Client: Which surface of the target does my nanobody cover? The target is a restriction system Mrr-like N-terminal domain-containing protein from a Candidatus Bathyarchaeota archaeon.

Target sequence: MEKRTTKPEYIEPLLNTLKKLGKTEEETLYEQTYKTIKTKLYPSDRAILPNGEPRWRYQMQHMLDGLVESGKIIKKEGKIWVNENQRS

Starting nanobody: DVQLVESGGGLVNPGGSLRLSCAASGRTVSDYAMGWFRQAPGKEREFVVAIFPEGITLDAVSLEGRFTISRDNAKNTVYLQINSLRPEDTAVYYCASEGDDESSSGTLDSAMDYWGQGTLVTVSS

The predicted pose of the binder on its target:
């Protein structure tokens, strides 16, 4: 079967992008992260899922939710930013 | 049927260490995201640490790196190593495994469809 980027492989690109952007909105983070990795994505990552979104975006959303749950990213009032109190 | 059975809980002194085990049946632990959660009396269940099939781990920032997940694929078992135990670590610790449906494998807690019964860790004060 064709390779795809796995959910946890989005962790570093998401964190690195958010550190560069600072406090921003979720949609901006996905778009900017995509730009940094688009040449590394597989065709299967671009497949459109039943909800109408590309797999890469769906996987980023779910990994971001996990990063927020773990406390590595803070999300409040429509804004997101890296939690600067974290240990690496 | 997927079954997760935690063991290794007990009474421990502050500053000590403890290793919890989660024996799995009905699925291979290296094929699914596996995690540890805990629930202290009167509090909501909280995320502790997870390991993904690829071997990548993610731990809760508030726990300051004191909690480490690992797995032994030959025994189909996941471990939680807890170091520098503190009284606030007193809780029931649960092992969990993600569901089979890709659409349900979102956030760490909400993605977990299979849960053990828990093992109690009490840290003396």
């Amino acid at each position: 079967m064709e390779k795809r980027t796995t959910k946890p492989e989005y962790i570093e690109p998401l964190l690195n992008t958010l550190k560069k952007l600072g406090k921003t909105e979720e949609e901006t983070l996905y778009e900017q992260t995509y730009k940094t990795i688009k040449t590394k994505l597989y065709p299967s990552d671009r497949a459109i899922l039943p909800n109408g979104e590309p797999r890469w975006r769906y996987q980023m959303q779910h990994m971001l939710d996990g990063l927020v749950e773990s406390g590595k990213i803070i999300k409040k009032e429509g804004k997101i930013w890296v939690n600067e109190n974290q240990r690496s | 049927d997927v079954q997760l059975v935690e063991s290794g809980g007990g009474l421990v002194n502050p500053g000590g260490s403890l290793r919890l085990s989660c024996a799995a049946s009905g699925r291979t632990v290296s094929d699914y995201a596996m995690g540890w959660f805990r629930q202290a009396p009167g509090k909501e269940r909280e995320f502790v640490v997870a390991i993904f099939p690829e071997g990548i781990t993610l731990d809760a920032v508030s726990l300051e790196g004191r909690f480490t997940i690992s797995r032994d694929n030959a025994k189909n078992t996941v471990y939680l190593q807890i170091n520098s135990l503190r009284p606030e670590d007193t809780a029931v610790y649960y092992c969990a495994s993600e569901g089979d449906d890709e659409s349900s494998s979102g956030t760490l807690d909400s993605a977990m469809d299979y849960w053990g019964q828990g093992t109690l860790v009490t840290v003396s004060s």

Consultant: It covers a largely helical face, from target Y58 to S70, plus K72 and the N-terminal stretch around R4, T6 and P8. Binder CDR2 lies against P8, L67, S70 and K72, while CDR3 reaches R4, R55, Y58, H62 and E69. Numbering is sequential along each chain, with no antibody scheme. Every structure and effect on binding here is computed, not measured.

Client: What does L58Y do? Binder L58, in CDR2, rests against target L67, S70 and K72.

Consultant: The modelled interface deteriorates sharply. No reliable pose emerges, so the new contacts are unknown. Tyrosine may be too bulky for this spot.

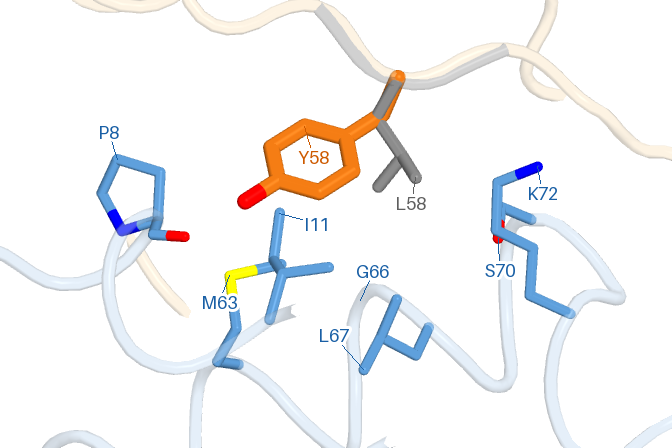
L58Y overlaid on the parent's pose near target L67, S70 and K72, with the old side chain gray, the new one orange and target residues blue. Throughout, dashed lines are the polar contacts of just the one model drawn; some don't hold up in repeat predictions, and the text doesn't count them.

Client: And L58I, replacing the same leucine with its isomer?

Consultant: Again the modelled interface deteriorates severely, with no dependable pose. Isoleucine is just as hydrophobic but branches nearer the backbone, which suggests that shape matters here.

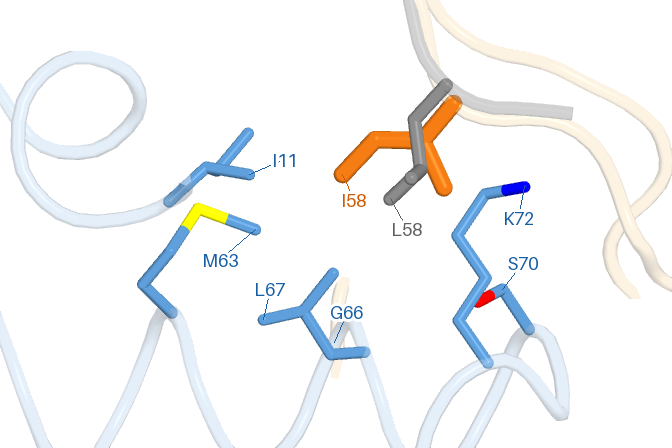
L58I beside target I11, L67, S70 and K72.

Client: That leucine touches target K72, a positive residue. How does L58E fare?

Consultant: There is a large deterioration in the modelled interface. The binder has no trustworthy placement, so nothing supports a salt bridge. A charge probably sits poorly beside target L67.

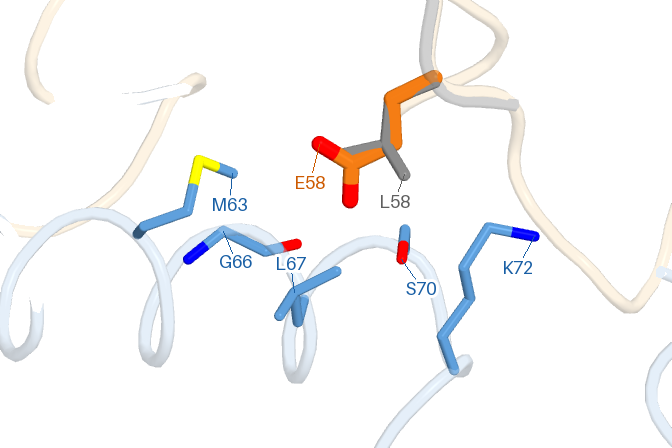
L58E overlaid on the parent's pose near target L67, S70 and K72.

Client: What about the shorter acid there, L58D?

Consultant: The modelled interface deteriorates heavily too, and the pose is uncertain. Aspartate branches like leucine, so a similar outline seems insufficient without a nonpolar surface. The starting design remains the parent.

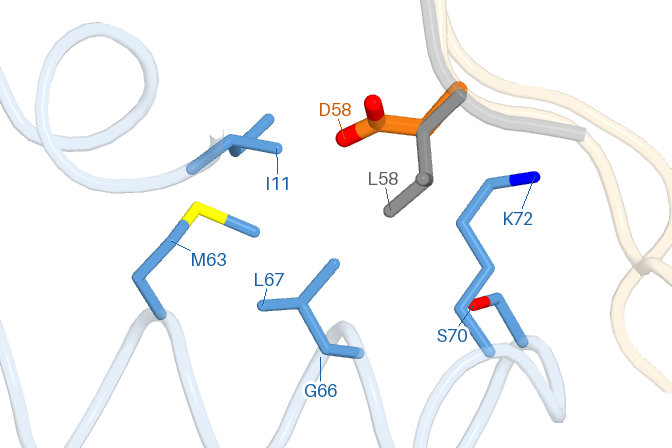
L58D overlaid on the parent's pose near target L67, S70 and K72.

Client: In CDR3, the backbone of binder S103 hydrogen-bonds to target Y58. What happens with S103G?

Consultant: The modelled interface is essentially unchanged, so the edit is not kept. Glycine only grazes target Y58, and binder L108 stops packing against target E69. Binder E102 now leans on that tyrosine, perhaps compensating.

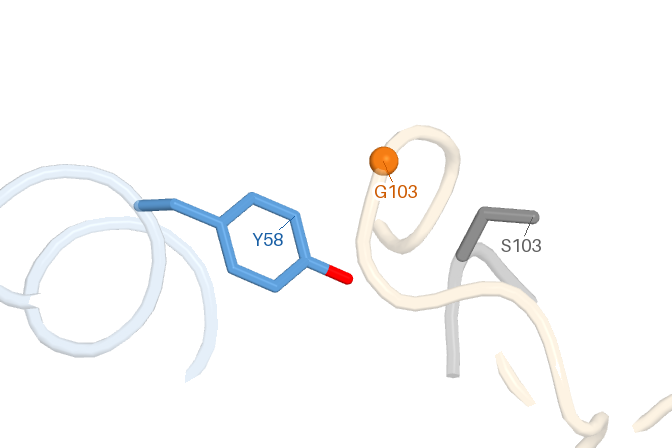
S103G beside target Y58.

Client: Binder S105 only brushes target K7 and H62. What does S105L give?

Consultant: It leaves the modelled interface about level, and the parent stands. The leucine does settle against target Y58 and H62, but added contact evidently need not bring a predicted gain.

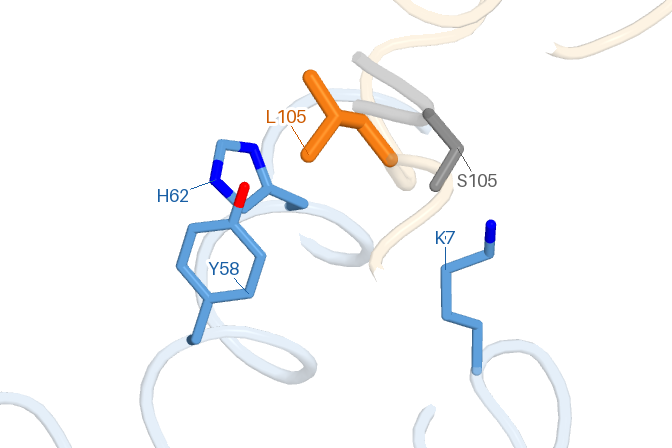
S105L with target K7, Y58 and H62.

Client: What about S103L, at the serine whose backbone bonds to target Y58?

Consultant: The modelled interface improves, and this candidate becomes the parent. Leucine keeps the backbone bond and packs against target L49, P50 and Y58. It probably covers a hydrophobic patch that serine and glycine are too small to reach. The gain comes despite binder E54 now lying near the like-charged target E9.

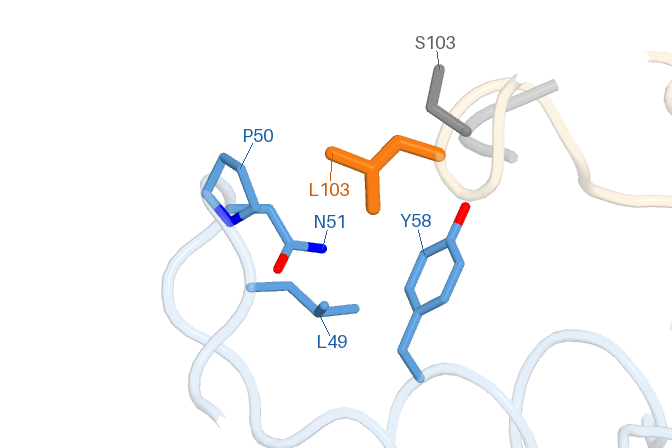
S103L with target L49, P50, N51 and Y58.

Client: Binder L108 sits against target G66 and E69, with a backbone hydrogen bond to E69. How does L108Q compare?

Consultant: The modelled interface holds steady, so leucine stays. Glutamine merely skims target H62, D65, G66 and E69. Elsewhere, the salt bridge from binder D59 to target K72 disappears, as does the close approach of binder E54 to target E9. The contacts don't readily explain why these losses cost so little.

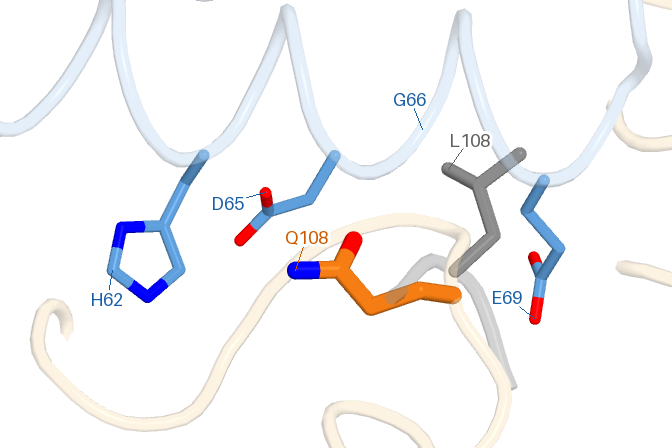
L108Q with target H62, D65, G66 and E69.

Client: On this parent, binder L58 still touches target L67, S70 and K72. What does L58F do?

Consultant: The modelled interface deteriorates drastically, and no pose can be trusted. Phenylalanine lacks tyrosine's hydroxyl, so the ring itself seems a poor fit.

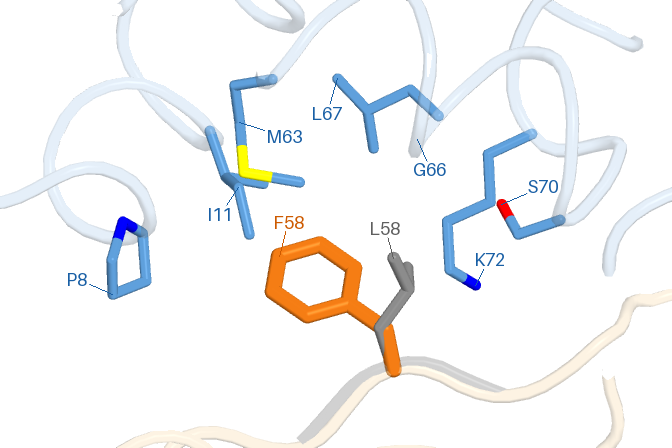
L58F overlaid on the parent's pose near target L67, S70 and K72.

Client: Binder F52, also in CDR2, lies against target P8. What about F52S?

Consultant: This candidate's modelled interface deteriorates greatly, leaving the binder without a credible placement. Aromatic rings pack well against proline, and a small polar serine probably cannot replace that support.

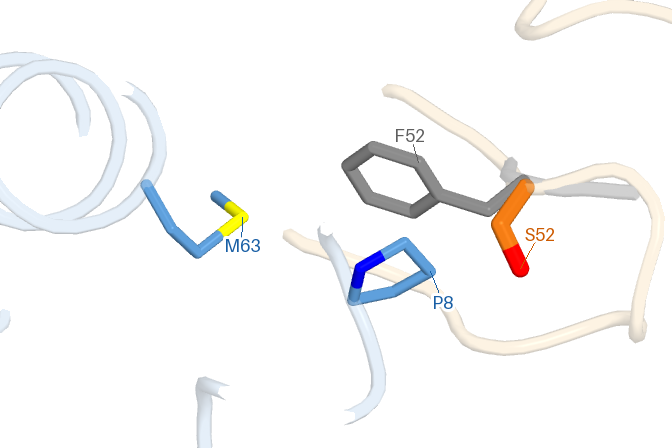
F52S overlaid on the parent's pose near target P8 and M63.

Client: Binder D109, in CDR3, makes a backbone hydrogen bond to target E69, with the two acids close together. What comes of D109Q?

Consultant: The modelled interface improves, making S103L/D109Q the parent. Glutamine preserves the backbone bond without the negative charge, so relief of repulsion is the likely reason. Binder S105 also gains packing against target Y58, and binder E54 is no longer close to target E9; both may contribute.

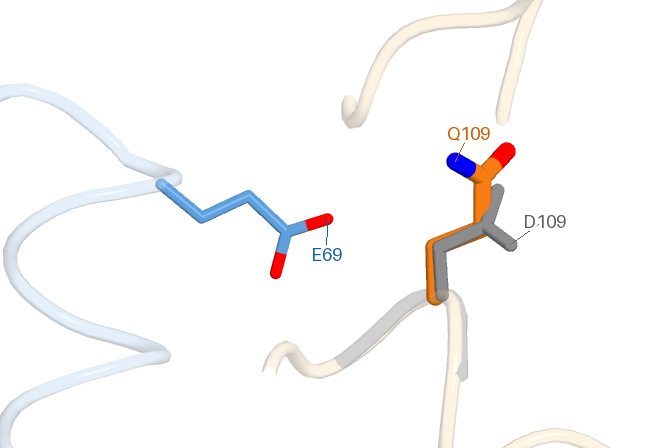
D109Q beside target E69.

Client: Binder D100 has no consistent contact with the target. Does D100E change anything?

Consultant: The modelled interface hardly moves, and the parent is retained. Glutamate finds no lasting partner either, although binder L108 picks up packing against target E69. Lengthening an acid that stays off the target presumably changes little.

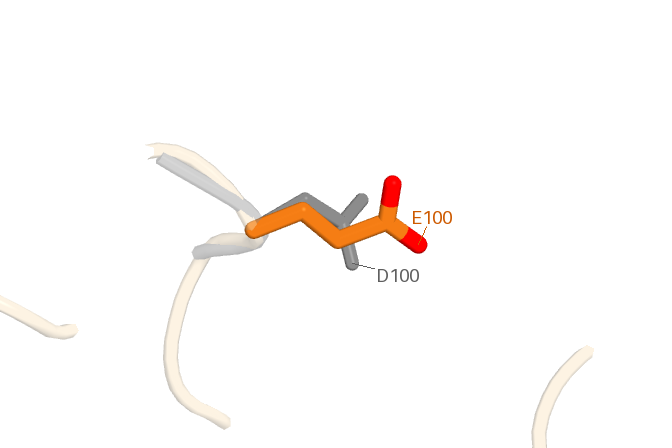
D100E, with no target residue near enough to draw.

Client: In the current parent, binder L58 packs against target S70 and K72. How does L58F fare in this setting?

Consultant: The modelled interface deteriorates, though less steeply than before, so leucine is kept. This time there is a pose, with the ring against target I11, G66, L67, S70 and K72. Touching more residues is not the same as fitting better, and the contacts alone don't explain the loss.

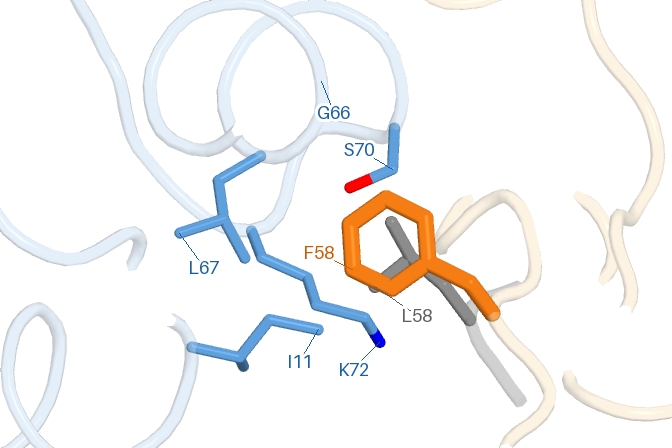
L58F with target I11, G66, L67, S70 and K72.

Client: The backbone of binder G106 hydrogen-bonds to target H62. What does G106W do?

Consultant: With tryptophan the modelled interface deteriorates, and the edit is dropped. The ring spreads over target Y58, Q61, H62 and D65, and the backbone bond to H62 passes to binder S105. That serine loses its packing on target Y58, and binder T107 loses its packing on target E69. The bulk seems to displace the loop.

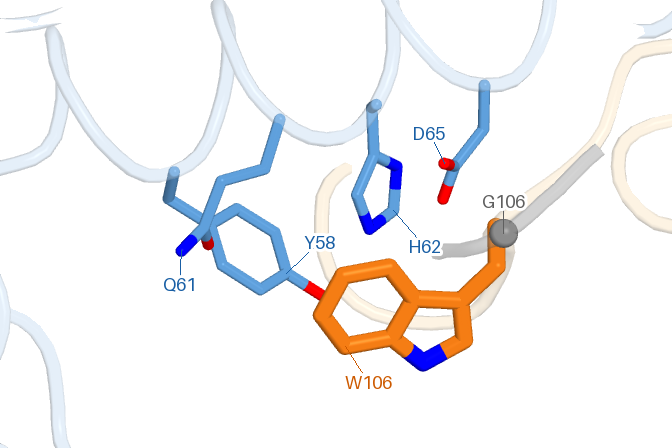
G106W with target Y58, Q61, H62 and D65.

Client: Binder S105 now packs against target Y58 and bonds to it through the backbone. What about S105G?

Consultant: This improves the modelled interface, and the edit joins the parent. Glycine keeps the backbone bond, while binder E102 gains contact with target L49 and binder L103 with target N51. Leucine was neutral here on an earlier parent, so simple crowding is an unlikely explanation. Glycine's backbone freedom may instead let its neighbours settle.

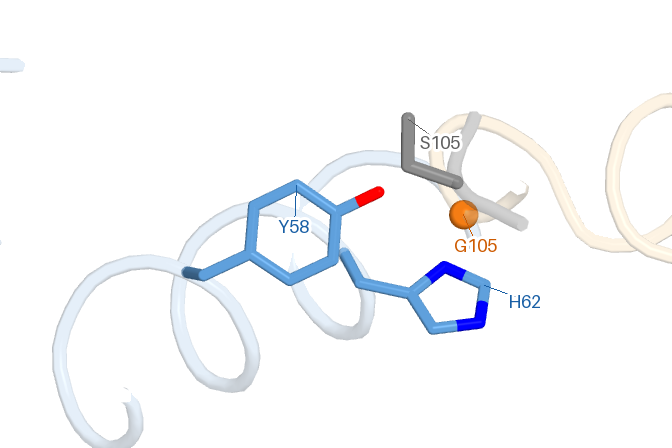
S105G with target Y58 and H62.

Client: Binder S104 makes only glancing contact with target Y58. How does S104W turn out?

Consultant: The modelled interface deteriorates substantially, so the parent stands. Tryptophan packs against target K7 and forms a backbone hydrogen bond with it, and binder L58 regains target L67. However, binder E98 loses its salt bridge to target K7, and binder E102 its packing on target L49 and R55. Those losses probably outweigh the new contacts.

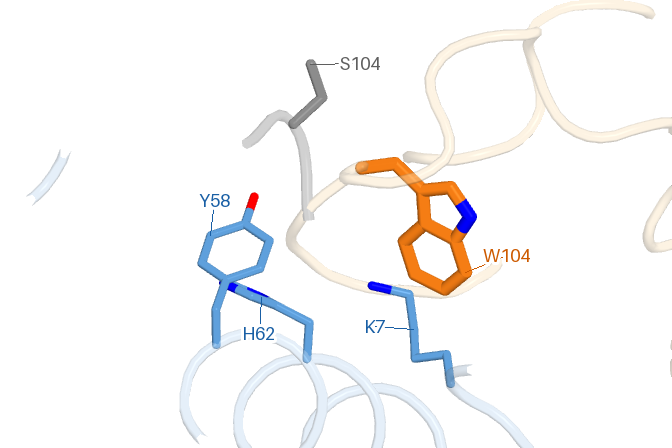
S104W with target K7, Y58 and H62.

Client: Which design is best overall?

Consultant: S103L/S105G/D109Q, with all its edits in CDR3. Its modelled interface improves greatly on the start, and the pose is predicted with confidence.

Final nanobody: DVQLVESGGGLVNPGGSLRLSCAASGRTVSDYAMGWFRQAPGKEREFVVAIFPEGITLDAVSLEGRFTISRDNAKNTVYLQINSLRPEDTAVYYCASEGDDELSGGTLQSAMDYWGQGTLVTVSS

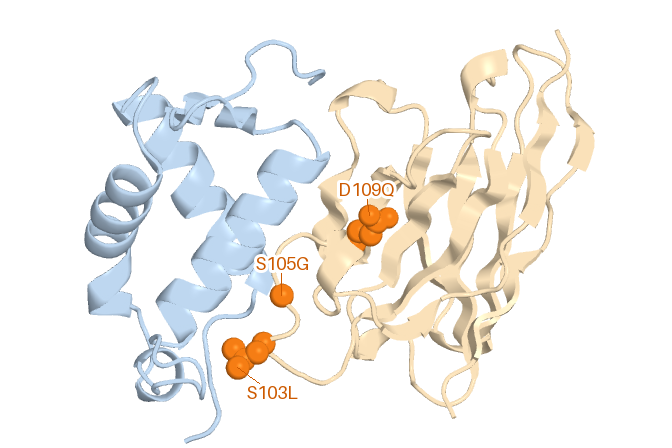
The whole final complex, with the target pale blue, the binder pale orange and the side chains that differ from the start as orange spheres.

Client: So what does this target want from a binder?

Consultant: In CDR2, the predictions favor leucine at binder 58, against target S70 and K72; aromatic rings, acids and even isoleucine all do worse. They favor keeping binder F52 on target P8 and M63, though serine is the only alternative tried. Framework F47 and V61, both unedited, flank this region, with V61 bonding backbone to backbone with target S70.

In CDR3, they favor a hydrophobic side chain at binder 103 for target L49, P50 and Y58, glycines at binder 105 and 106, and neutral glutamine at binder 109 beside target E69. This stretch holds target Y58, H62 and E69 through backbone hydrogen bonds, and binder 108 tolerates either leucine or glutamine. Acids suit the basic patches, with binder E98 pairing with target K7 and binder E102 with target R4 and R55, although neither is tested directly. The predictions argue against an acid at binder 109, tryptophan at binder 104 or 106, and adding bulk simply to gain contacts.